Client: The target is a nucleotidyltransferase family protein from Candidatus Uhrbacteria, or possibly one domain of it: MQKIDIVHIIEEDECMMKVLRAVYTLQLPDWWIGAGFIRNKIWDMLQGEGCVPPGDIDVVYFDPANLLEDQEKIYEHQLENIYPTGKWSVKNMARMHVVNGDDPYVSSLDAIAHWPETATAVAVTLDESEKVLFQTPHGADDLLQMIIRPTPVFKKKLEEFRRRTEKKNWKEKWSKVQIKG

The starting binder is an antibody Fv, numbered sequentially along each chain: VH: DVQLQESGPSLVKPSQTLSLTCSVTGDSVTSDSWSWIRKFPGNRLEYMGYVLLKGLTYYNPSLKSRISITRDTSKNQYYLDLNSVTTEDTATYYCANGDLDYWGQGTLVTVSA VL: DIVLTQSPATLSVTPGNSVSLSCRASQSIYKDLHWYQQKSHESPRLLIKYASTLVSGIPSRFSGSGSGTDFTLSINSVETEDFGMYFCQQDISLPVTFGGGTKLEIK

The predicted pose of the binder on its target:
Amino acid sequence: MQKIDIVHIIEEDECMMKVLRAVYTLQLPDWWIGAGFIRNKIWDMLQGEGCVPPGDIDVVYFDPANLLEDQEKIYEHQLENIYPTGKWSVKNMARMHVVNGDDPYVSSLDAIAHWPETATAVAVTLDESEKVLFQTPHGADDLLQMIIRPTPVFKKKLEEFRRRTEKKNWKEKWSKVQIKG
Amino acid sequence: DVQLQESGPSLVKPSQTLSLTCSVTGDSVTSDSWSWIRKFPGNRLEYMGYVLLKGLTYYNPSLKSRISITRDTSKNQYYLDLNSVTTEDTATYYCANGDLDYWGQGTLVTVSA
Amino acid sequence: DIVLTQSPATLSVTPGNSVSLSCRASQSIYKDLHWYQQKSHESPRLLIKYASTLVSGIPSRFSGSGSGTDFTLSINSVETEDFGMYFCQQDISLPVTFGGGTKLEIK
Repeated sequence: MQKIDIVHIIEEDECMMKVLRAVYTLQLPDWWIGAGFIRNKIWDMLQGEGCVPPGDIDVVYFDPANLLEDQEKIYEHQLENIYPTGKWSVKNMARMHVVNGDDPYVSSLDAIAHWPETATAVAVTLDESEKVLFQTPHGADDLLQMIIRPTPVFKKKLEEFRRRTEKKNWKEKWSKVQIKG
Repeated sequence: DVQLQESGPSLVKPSQTLSLTCSVTGDSVTSDSWSWIRKFPGNRLEYMGYVLLKGLTYYNPSLKSRISITRDTSKNQYYLDLNSVTTEDTATYYCANGDLDYWGQGTLVTVSA
Repeated sequence: DIVLTQSPATLSVTPGNSVSLSCRASQSIYKDLHWYQQKSHESPRLLIKYASTLVSGIPSRFSGSGSGTDFTLSINSVETEDFGMYFCQQDISLPVTFGGGTKLEIK
């Protein structure tokens, strides 16, 4: 499976496309959906199970002009009205460096590059032609090979990485997952 | 090492179906995505489509329903069928893997009466 | 579809001189831009992936730069085996598209 295959898989999945189109209507600056939205779909396909219960939908955007957390909650409400899932999470990455203990981010993809696992640090968005754009700040190899590996930031926080890996227990759902870290 | 080799007719008549075979060695046809690309006279490259793990296919909309890409795991081959060809389909046809880093040698197919 | 525009269409160079080839995308493709060389009667060969990553086995006189919409392939001190066609290619979205190519020829 190649990186471009993920674009195809998502564009052919009507449920995923409905989610992406819902977020698109908000016209958020520099928005992406990342983490388990992509990873869980791909790992279900690689391991032969085709049915995935909906998980959290992690929407990020980058708007330094409005850092209020209440604005994020308004966007979550709007998305729930458009596509009721109960699973929306909307975060403005322009404020999240304080919460995460990082230096200020320059974009949503920069913030995503700081996420704990390389297979989690992946994201999709829609362009104005409703085409899926897929980005992987640390490459797609670990995602495609079902490897849990810390990002460069989390190689400096291995205890946090290991606690998260134990708590998530991804290997229970996907037995082919390998943990490197 | 992955190697790909195109085979098939070099001449096809208009309105017929162009059928090509790509033979894969050094990897299984089930372990990657496998593409067809063509190069027209004048050096324009067109991505035609691919077949993915578990048989999911992508076809360039410019080819509409004329294209079919299939595979045969027992022969470790995948295939291109292009229906209702015209002289505008004259090109060199390449097979390649999904990342487009392994290419076949290419086969020139001329469409003429 | 994402259009990749390569310039110049033809570039004549004396061996030993350096050249730069341009590829411009119709929208941002971030770093998802790859460069290929195709010599006469050969298949395309990947030189550079993700704008700037040199593929193993490709001579270090080749380099790539750029992001977003503007990309450059540079060849430092062109050698006689470098003459041929050069294509850029994007794979950020489907369909995958190629630039129109630049022909590098002896001056």

Where do they meet?

Consultant: Every structure and binding outcome here comes from computational prediction, without any measurement. The site joins the target's N-terminal helix to a strand around Leu133. On the helix, heavy-chain Ser33 and Tyr50 hydrogen-bond to target Asp5, while heavy-chain Tyr50, Thr57 and Tyr58 gather around target His8. Light-chain Leu94 bridges helix and strand, light-chain Tyr30 and Ile92 lie against the strand, and light-chain Asp32 forms a salt bridge with target Lys3.

Client: In the first round, is leucine in place of heavy-chain Gly98 harmful or helpful?

Consultant: Very harmful, the prediction suggests. This CDR-H3 glycine only grazes target Gln2, and with leucine no reliable bound arrangement emerges. The position may lack room for a side chain, or need glycine's backbone freedom.

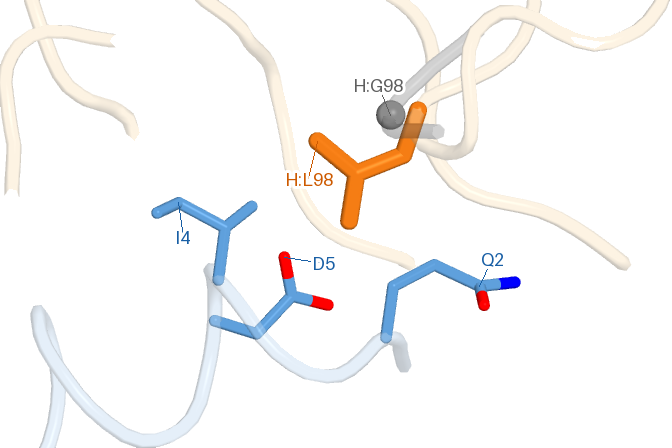
Leucine in place of heavy-chain Gly98 near target Gln2, Ile4 and Asp5, with the old residue gray, the new orange and the target's residues blue. Dashes in these pictures mark polar contacts in a single prediction; only those that persist from model to model count as bonds in the text.

Client: Could tryptophan in place of heavy-chain Tyr58, with leucine in place of light-chain Ile92, cost the binder some grip?

Consultant: No, the predicted grip stays about as before. The new aromatic ring still rests on target His8, and leucine covers target Leu133 as isoleucine does. Elsewhere, gains and losses may cancel: heavy-chain Tyr50, for instance, gains a hydrogen bond to target His8, while light-chain Gln27 loses its bond to target Asp127. The starting design remains the parent sequence, the best so far, on which each round builds.

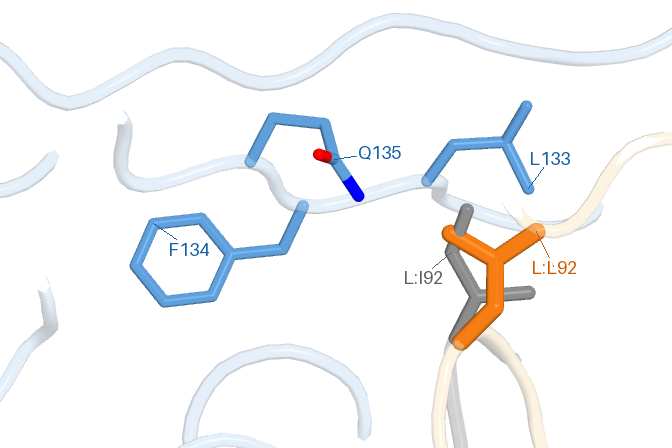
Leucine in place of light-chain Ile92, beside target Leu133, Phe134 and Gln135.

Client: Is binding lost with serine in place of heavy-chain Asp32 and methionine in place of heavy-chain Leu56?

Consultant: No, predicted binding improves, and both swaps enter the parent sequence. Serine keeps the aspartate's hydrogen bond to target Gln2. In CDR-H2, the leucine has no lasting target contact, whereas methionine lies against target His8. Its longer, flexible side chain plausibly supplies the reach, though neither swap can take the credit alone.

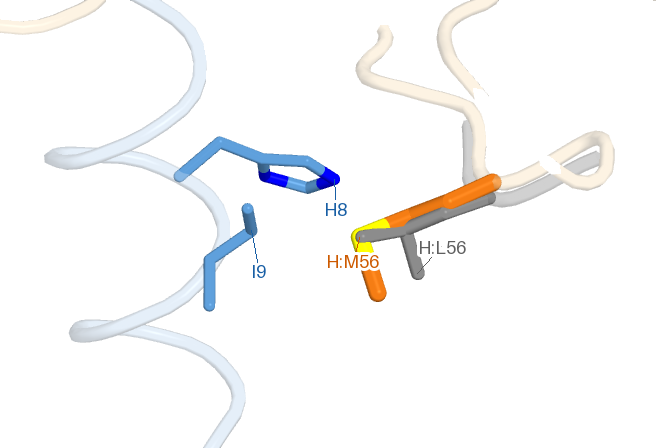
Methionine in place of heavy-chain Leu56, with target His8 and Ile9.

Client: How would you characterise the impact of phenylalanine in place of light-chain Leu94 on the bound state?

Consultant: The modelled bound state is greatly destabilised. This CDR-L3 leucine nestles against target Ile4, Val7 and His8, while its backbone hydrogen-bonds to target Lys131. With phenylalanine, the binder has no dependable placement. Both are hydrophobic, so the trouble is probably the ring's size or shape.

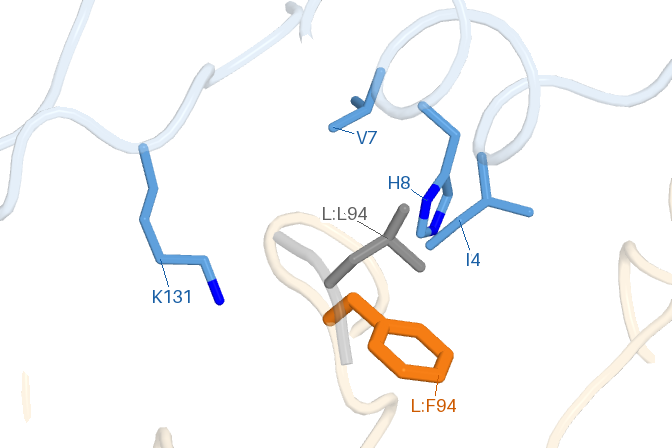
Phenylalanine in place of light-chain Leu94, among target Ile4, Val7, His8 and Lys131.

Client: If a variant had valine in place of light-chain Ile92 and phenylalanine in place of light-chain Leu94, would it lose grip?

Consultant: Yes, its grip is expected to loosen sharply. In the parent sequence, these residues cover target Leu133 and the helix respectively; the variant's contacts are too uncertain to describe. Trimming position 92 evidently does not compensate for the phenylalanine.

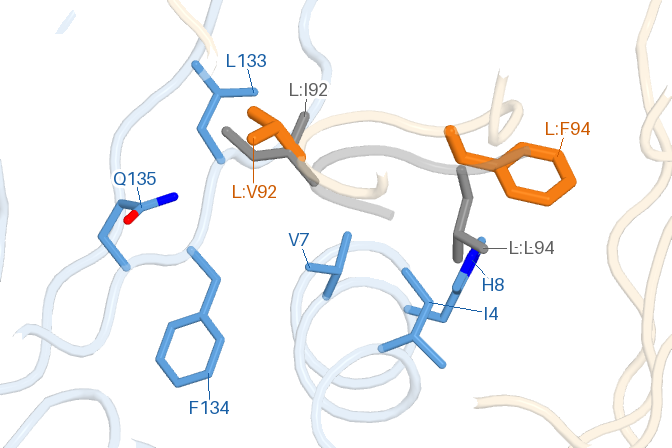
Valine in place of light-chain Ile92 and phenylalanine in place of light-chain Leu94, near target Ile4, Val7, His8 and Leu133.

Client: Is histidine in place of heavy-chain Tyr58, with alanine in place of light-chain Tyr30, harmful or helpful?

Consultant: Severely harmful, as predicted. Heavy-chain Tyr58 leans on target His8, and light-chain Tyr30, in CDR-L1, spreads across target Trp32, Leu109 and Gln135. The variant yields no convincing complex. Alanine is probably too small to cover that largely hydrophobic patch, but the histidine may share the blame.

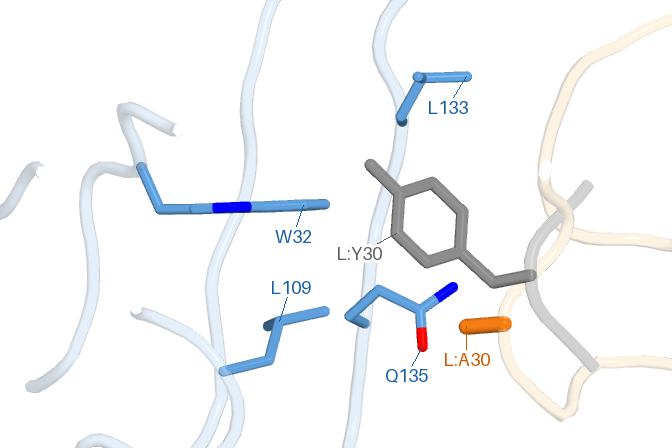
Alanine in place of light-chain Tyr30, facing target Trp32, Leu109, Leu133 and Gln135.

Client: Could asparagine in place of light-chain Tyr30 and glycine in place of light-chain Tyr50 cost some grip?

Consultant: Yes, the computed grip loosens greatly, leaving no trustworthy bound structure. Small, polar asparagine replaces the ring covering target Trp32 and Leu109, while glycine removes a CDR-L2 ring that only brushes target Lys3. I suspect the loss of light-chain Tyr30, although neither round that removes it isolates it.

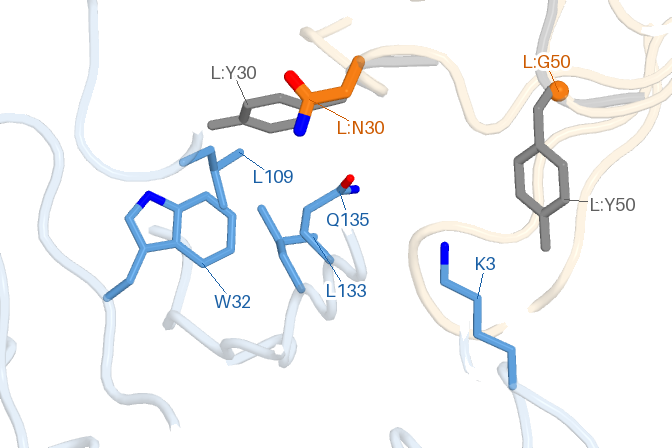
Asparagine in place of light-chain Tyr30 and glycine in place of light-chain Tyr50, with target Lys3, Trp32, Leu109 and Gln135.

Client: Is binding lost with phenylalanine in place of heavy-chain Tyr50?

Consultant: No, the prediction is a gain, and the swap joins the parent sequence. This CDR-H2 tyrosine hydrogen-bonds to target Asp5 and presses against both it and target His8. Phenylalanine keeps only the His8 contact, so the contacts alone don't explain the improvement. Perhaps taking the hydroxyl out of water costs more than its hydrogen bond repays.

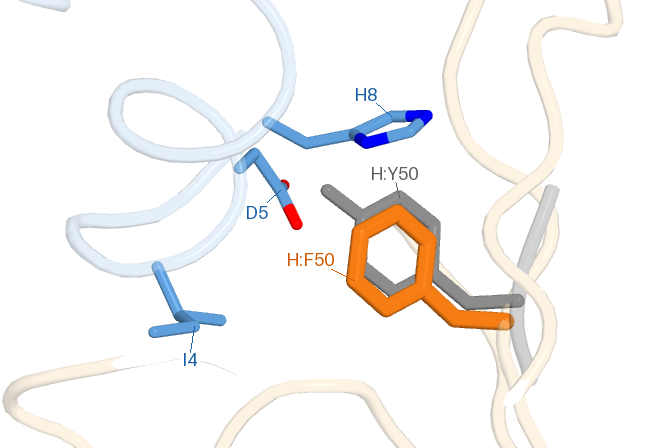
Phenylalanine in place of heavy-chain Tyr50, beside target Ile4, Asp5 and His8.

Client: What does tyrosine in place of heavy-chain Gly98 do to the bound state?

Consultant: It strongly destabilises the predicted complex. The glycine's backbone now hydrogen-bonds to target Gln2, whereas the tyrosine variant cannot be placed with confidence. Together with the leucine result, this suggests that the spot takes bulk poorly, whether aliphatic or aromatic.

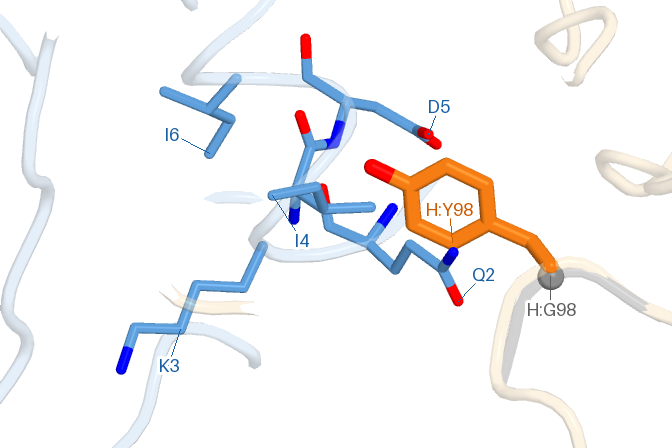
Tyrosine in place of heavy-chain Gly98, laid onto the earlier design's pose beside target Gln2 through Ile6.

Client: Would a variant with tyrosine in place of light-chain Ile92 and valine in place of light-chain Ser93 lose grip?

Consultant: Yes, its modelled grip would be far looser. The isoleucine sits on target Leu133, and the serine skims target Ile4 and Lys131 through Leu133. After the swaps, no clear binding geometry remains. A large ring may crowd the strand, but its effect can't be separated from the valine's.

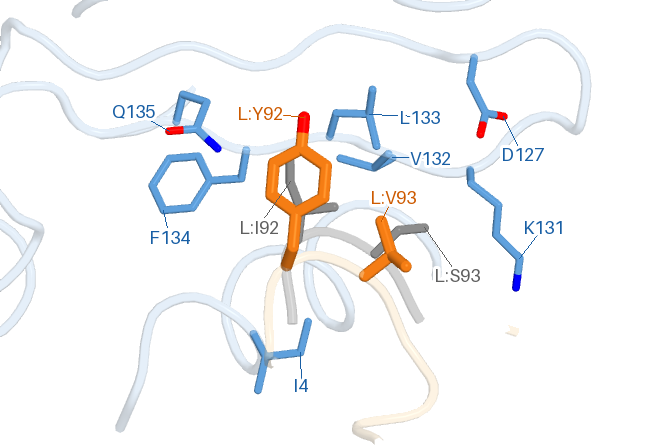
Tyrosine in place of light-chain Ile92 and valine in place of light-chain Ser93, near target Ile4, Asp127 and Lys131 through Gln135.

Client: Is aspartate in place of heavy-chain Ser31, with methionine in place of heavy-chain Leu52, harmful or helpful?

Consultant: Helpful, going by the prediction, and the parent sequence takes both. Position 31, in CDR-H1, hardly meets target Met1 either way. In CDR-H2, methionine keeps leucine's contact with target Asp5 and extends to target Ile9. Meanwhile, heavy-chain Met56 gains packing against target Glu12, and heavy-chain Leu53 loses its packing against target Met1. Fuller coverage of the helix is a reasonable explanation, though the aspartate could contribute too.

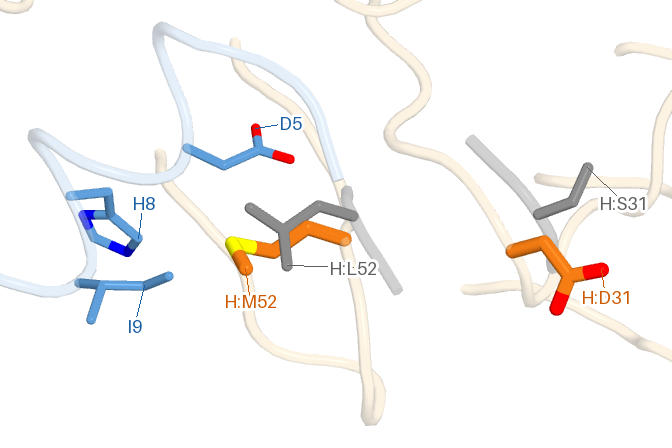
Methionine in place of heavy-chain Leu52 and aspartate in place of heavy-chain Ser31, with target Asp5, His8 and Ile9.

Client: Could phenylalanine in place of both heavy-chain Lys54 and light-chain Leu94 weaken the grip?

Consultant: Yes, the predicted grip weakens drastically, and the new contacts are unresolved. The lysine makes only glancing contact with target Met45 and Gly48, while the leucine fits against the helix. The light-chain swap is damaging by itself in an earlier round, so this says little about heavy-chain position 54.

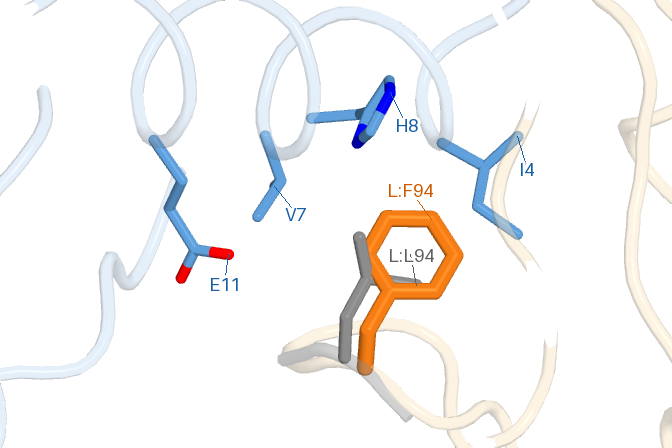
Phenylalanine in place of light-chain Leu94, near target Ile4, Val7, His8 and Glu11.

Client: Is binding lost with tyrosine back in place of heavy-chain Phe50, plus phenylalanine in place of light-chain Leu94?

Consultant: Yes, computed binding declines steeply. The tyrosine hydrogen-bonds to target Asp5 and His8. Light-chain Phe94 retains the contact with target His8 and the backbone bond to target Lys131, but lacks leucine's packing against target Ile4 and Val7. Heavy-chain Met56 also loses its hold on target His8, Ile9 and Glu12. The added hydrogen bonds and some new packing elsewhere seem unable to make up for that.

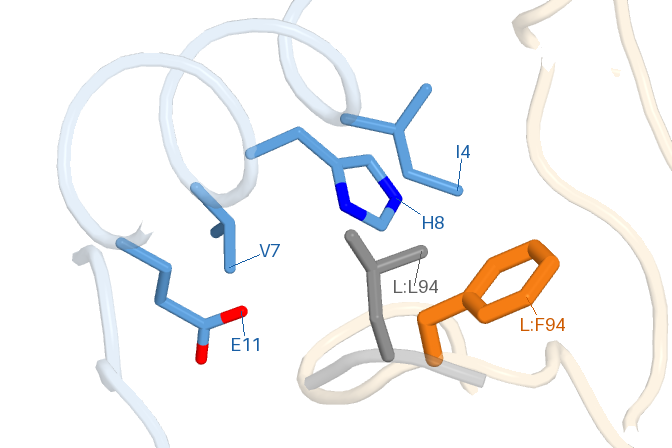
Phenylalanine in place of light-chain Leu94, alongside target Ile4, Val7, His8 and Glu11.

Client: How does phenylalanine in place of light-chain Leu94, alone in the current parent sequence, affect the bound state?

Consultant: The modelled bound state is again badly destabilised. Leucine's bridge between helix and strand gives way to an uncertain arrangement, so the intervening heavy-chain gains don't appear to make the ring acceptable.

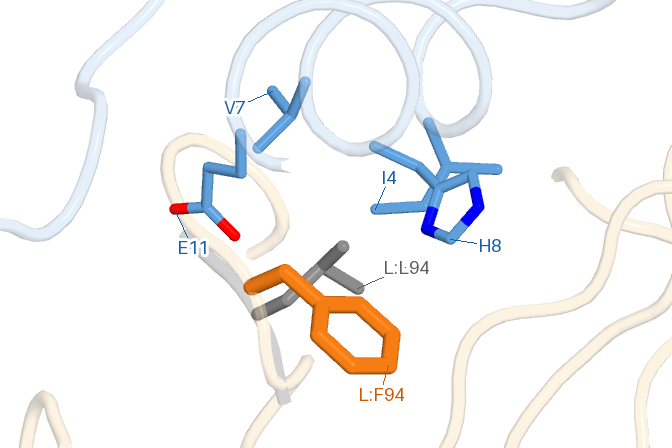
Target Ile4, Val7, His8 and Glu11, shown with phenylalanine in place of light-chain Leu94.

Client: If a variant were made with valine in place of heavy-chain Leu53, would it lose grip?

Consultant: No, its expected grip is about the same. This CDR-H2 leucine lightly touches target Met1 and Leu46, and the shorter valine brushes only Met1. There is presumably little to lose at such a peripheral position. The parent sequence keeps leucine.

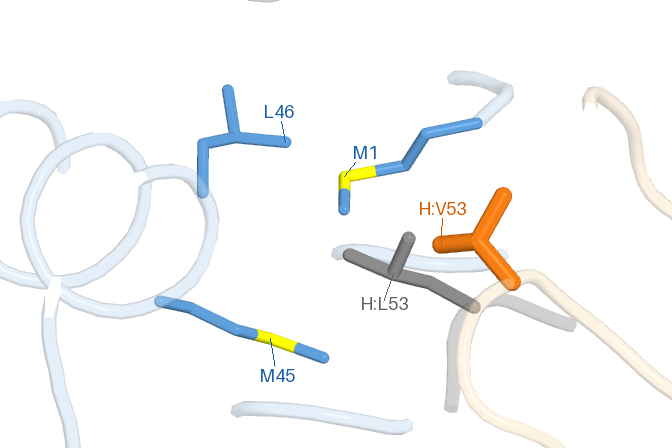
Valine in place of heavy-chain Leu53, near target Met1, Met45 and Leu46.

Client: Is threonine in place of light-chain Ser93 harmful or helpful?

Consultant: Neither, apparently: predicted binding hardly moves, and serine stays. Serine skims target Lys131, Val132 and Leu133; threonine skims target Ile4, Asp127, Val132 and Leu133. Heavy-chain Ser32 also regains a hydrogen bond to target Gln2, without evident benefit. Either small hydroxyl-bearing side chain seems to fit here.

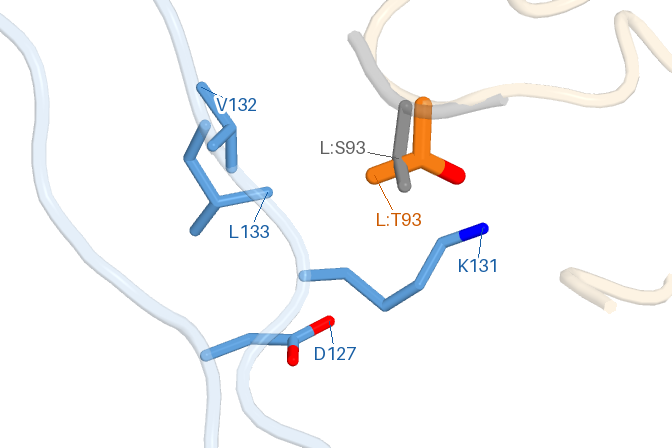
Threonine in place of light-chain Ser93, beside target Asp127, Lys131, Val132 and Leu133.

Client: Could tyrosine in place of light-chain Leu94 cost the binder some grip?

Consultant: Yes, the predicted grip loosens a great deal. Yet tyrosine preserves leucine's contacts with target Ile4, Val7, His8 and Lys131, and adds a hydrogen bond to the backbone of target Ile4. The contacts don't account for the loss. Given the phenylalanine results, I infer that an aromatic ring fits here only at a cost.

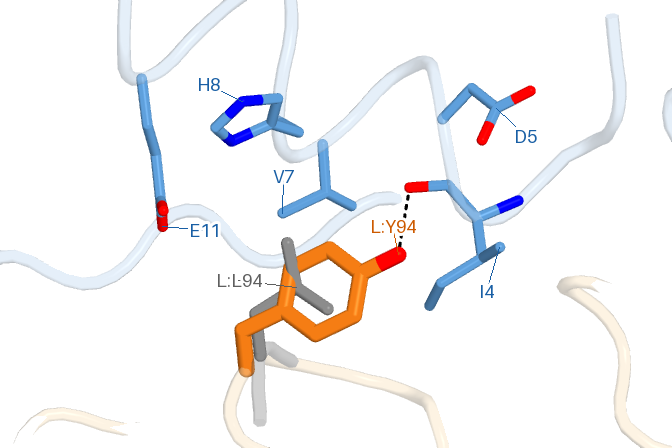
Tyrosine in place of light-chain Leu94, among target Ile4, Asp5, Val7, His8 and Glu11.

Client: Which design comes out best overall?

Consultant: The one with heavy-chain Asp31, Ser32, Phe50, Met52 and Met56, and the original light chain. It is predicted to bind far better than the start, with a confidently modelled interface: VH: DVQLQESGPSLVKPSQTLSLTCSVTGDSVTDSSWSWIRKFPGNRLEYMGFVMLKGMTYYNPSLKSRISITRDTSKNQYYLDLNSVTTEDTATYYCANGDLDYWGQGTLVTVSA VL: DIVLTQSPATLSVTPGNSVSLSCRASQSIYKDLHWYQQKSHESPRLLIKYASTLVSGIPSRFSGSGSGTDFTLSINSVETEDFGMYFCQQDISLPVTFGGGTKLEIK

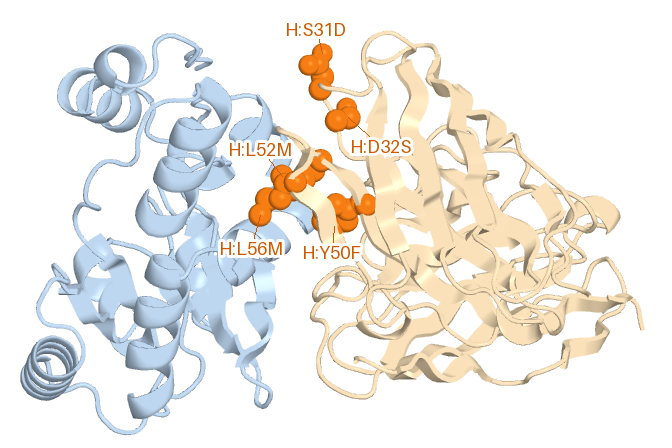
The whole final complex, with the target pale blue, the binder pale orange and side chains that differ from the start as orange spheres.

Client: So what does this target want from a binder?

Consultant: The predictions favor nonpolar coverage of its N-terminal helix. That means aromatic rings at heavy-chain 50 and 58 against target His8, with phenylalanine preferred to tyrosine at 50. Flexible methionines at heavy-chain 52 and 56 extend the coverage towards target Ile9 and Glu12, though each arrives with a companion swap. Polar anchors persist around them: heavy-chain Ser33 to target Asp5, the heavy-chain Thr57 backbone to target His8, light-chain Asp32 to target Lys3 and Gln135, and light-chain Gln27 to target Asp127.

On the light chain, they favor leucine at 94, a medium aliphatic residue at 92 over target Leu133, serine or threonine at 93, and probably tyrosine at 30 over target Trp32 and Leu109. They argue against bulk at heavy-chain Gly98, against aromatic rings at light-chain 94, and against assuming that an extra hydrogen bond means a better fit.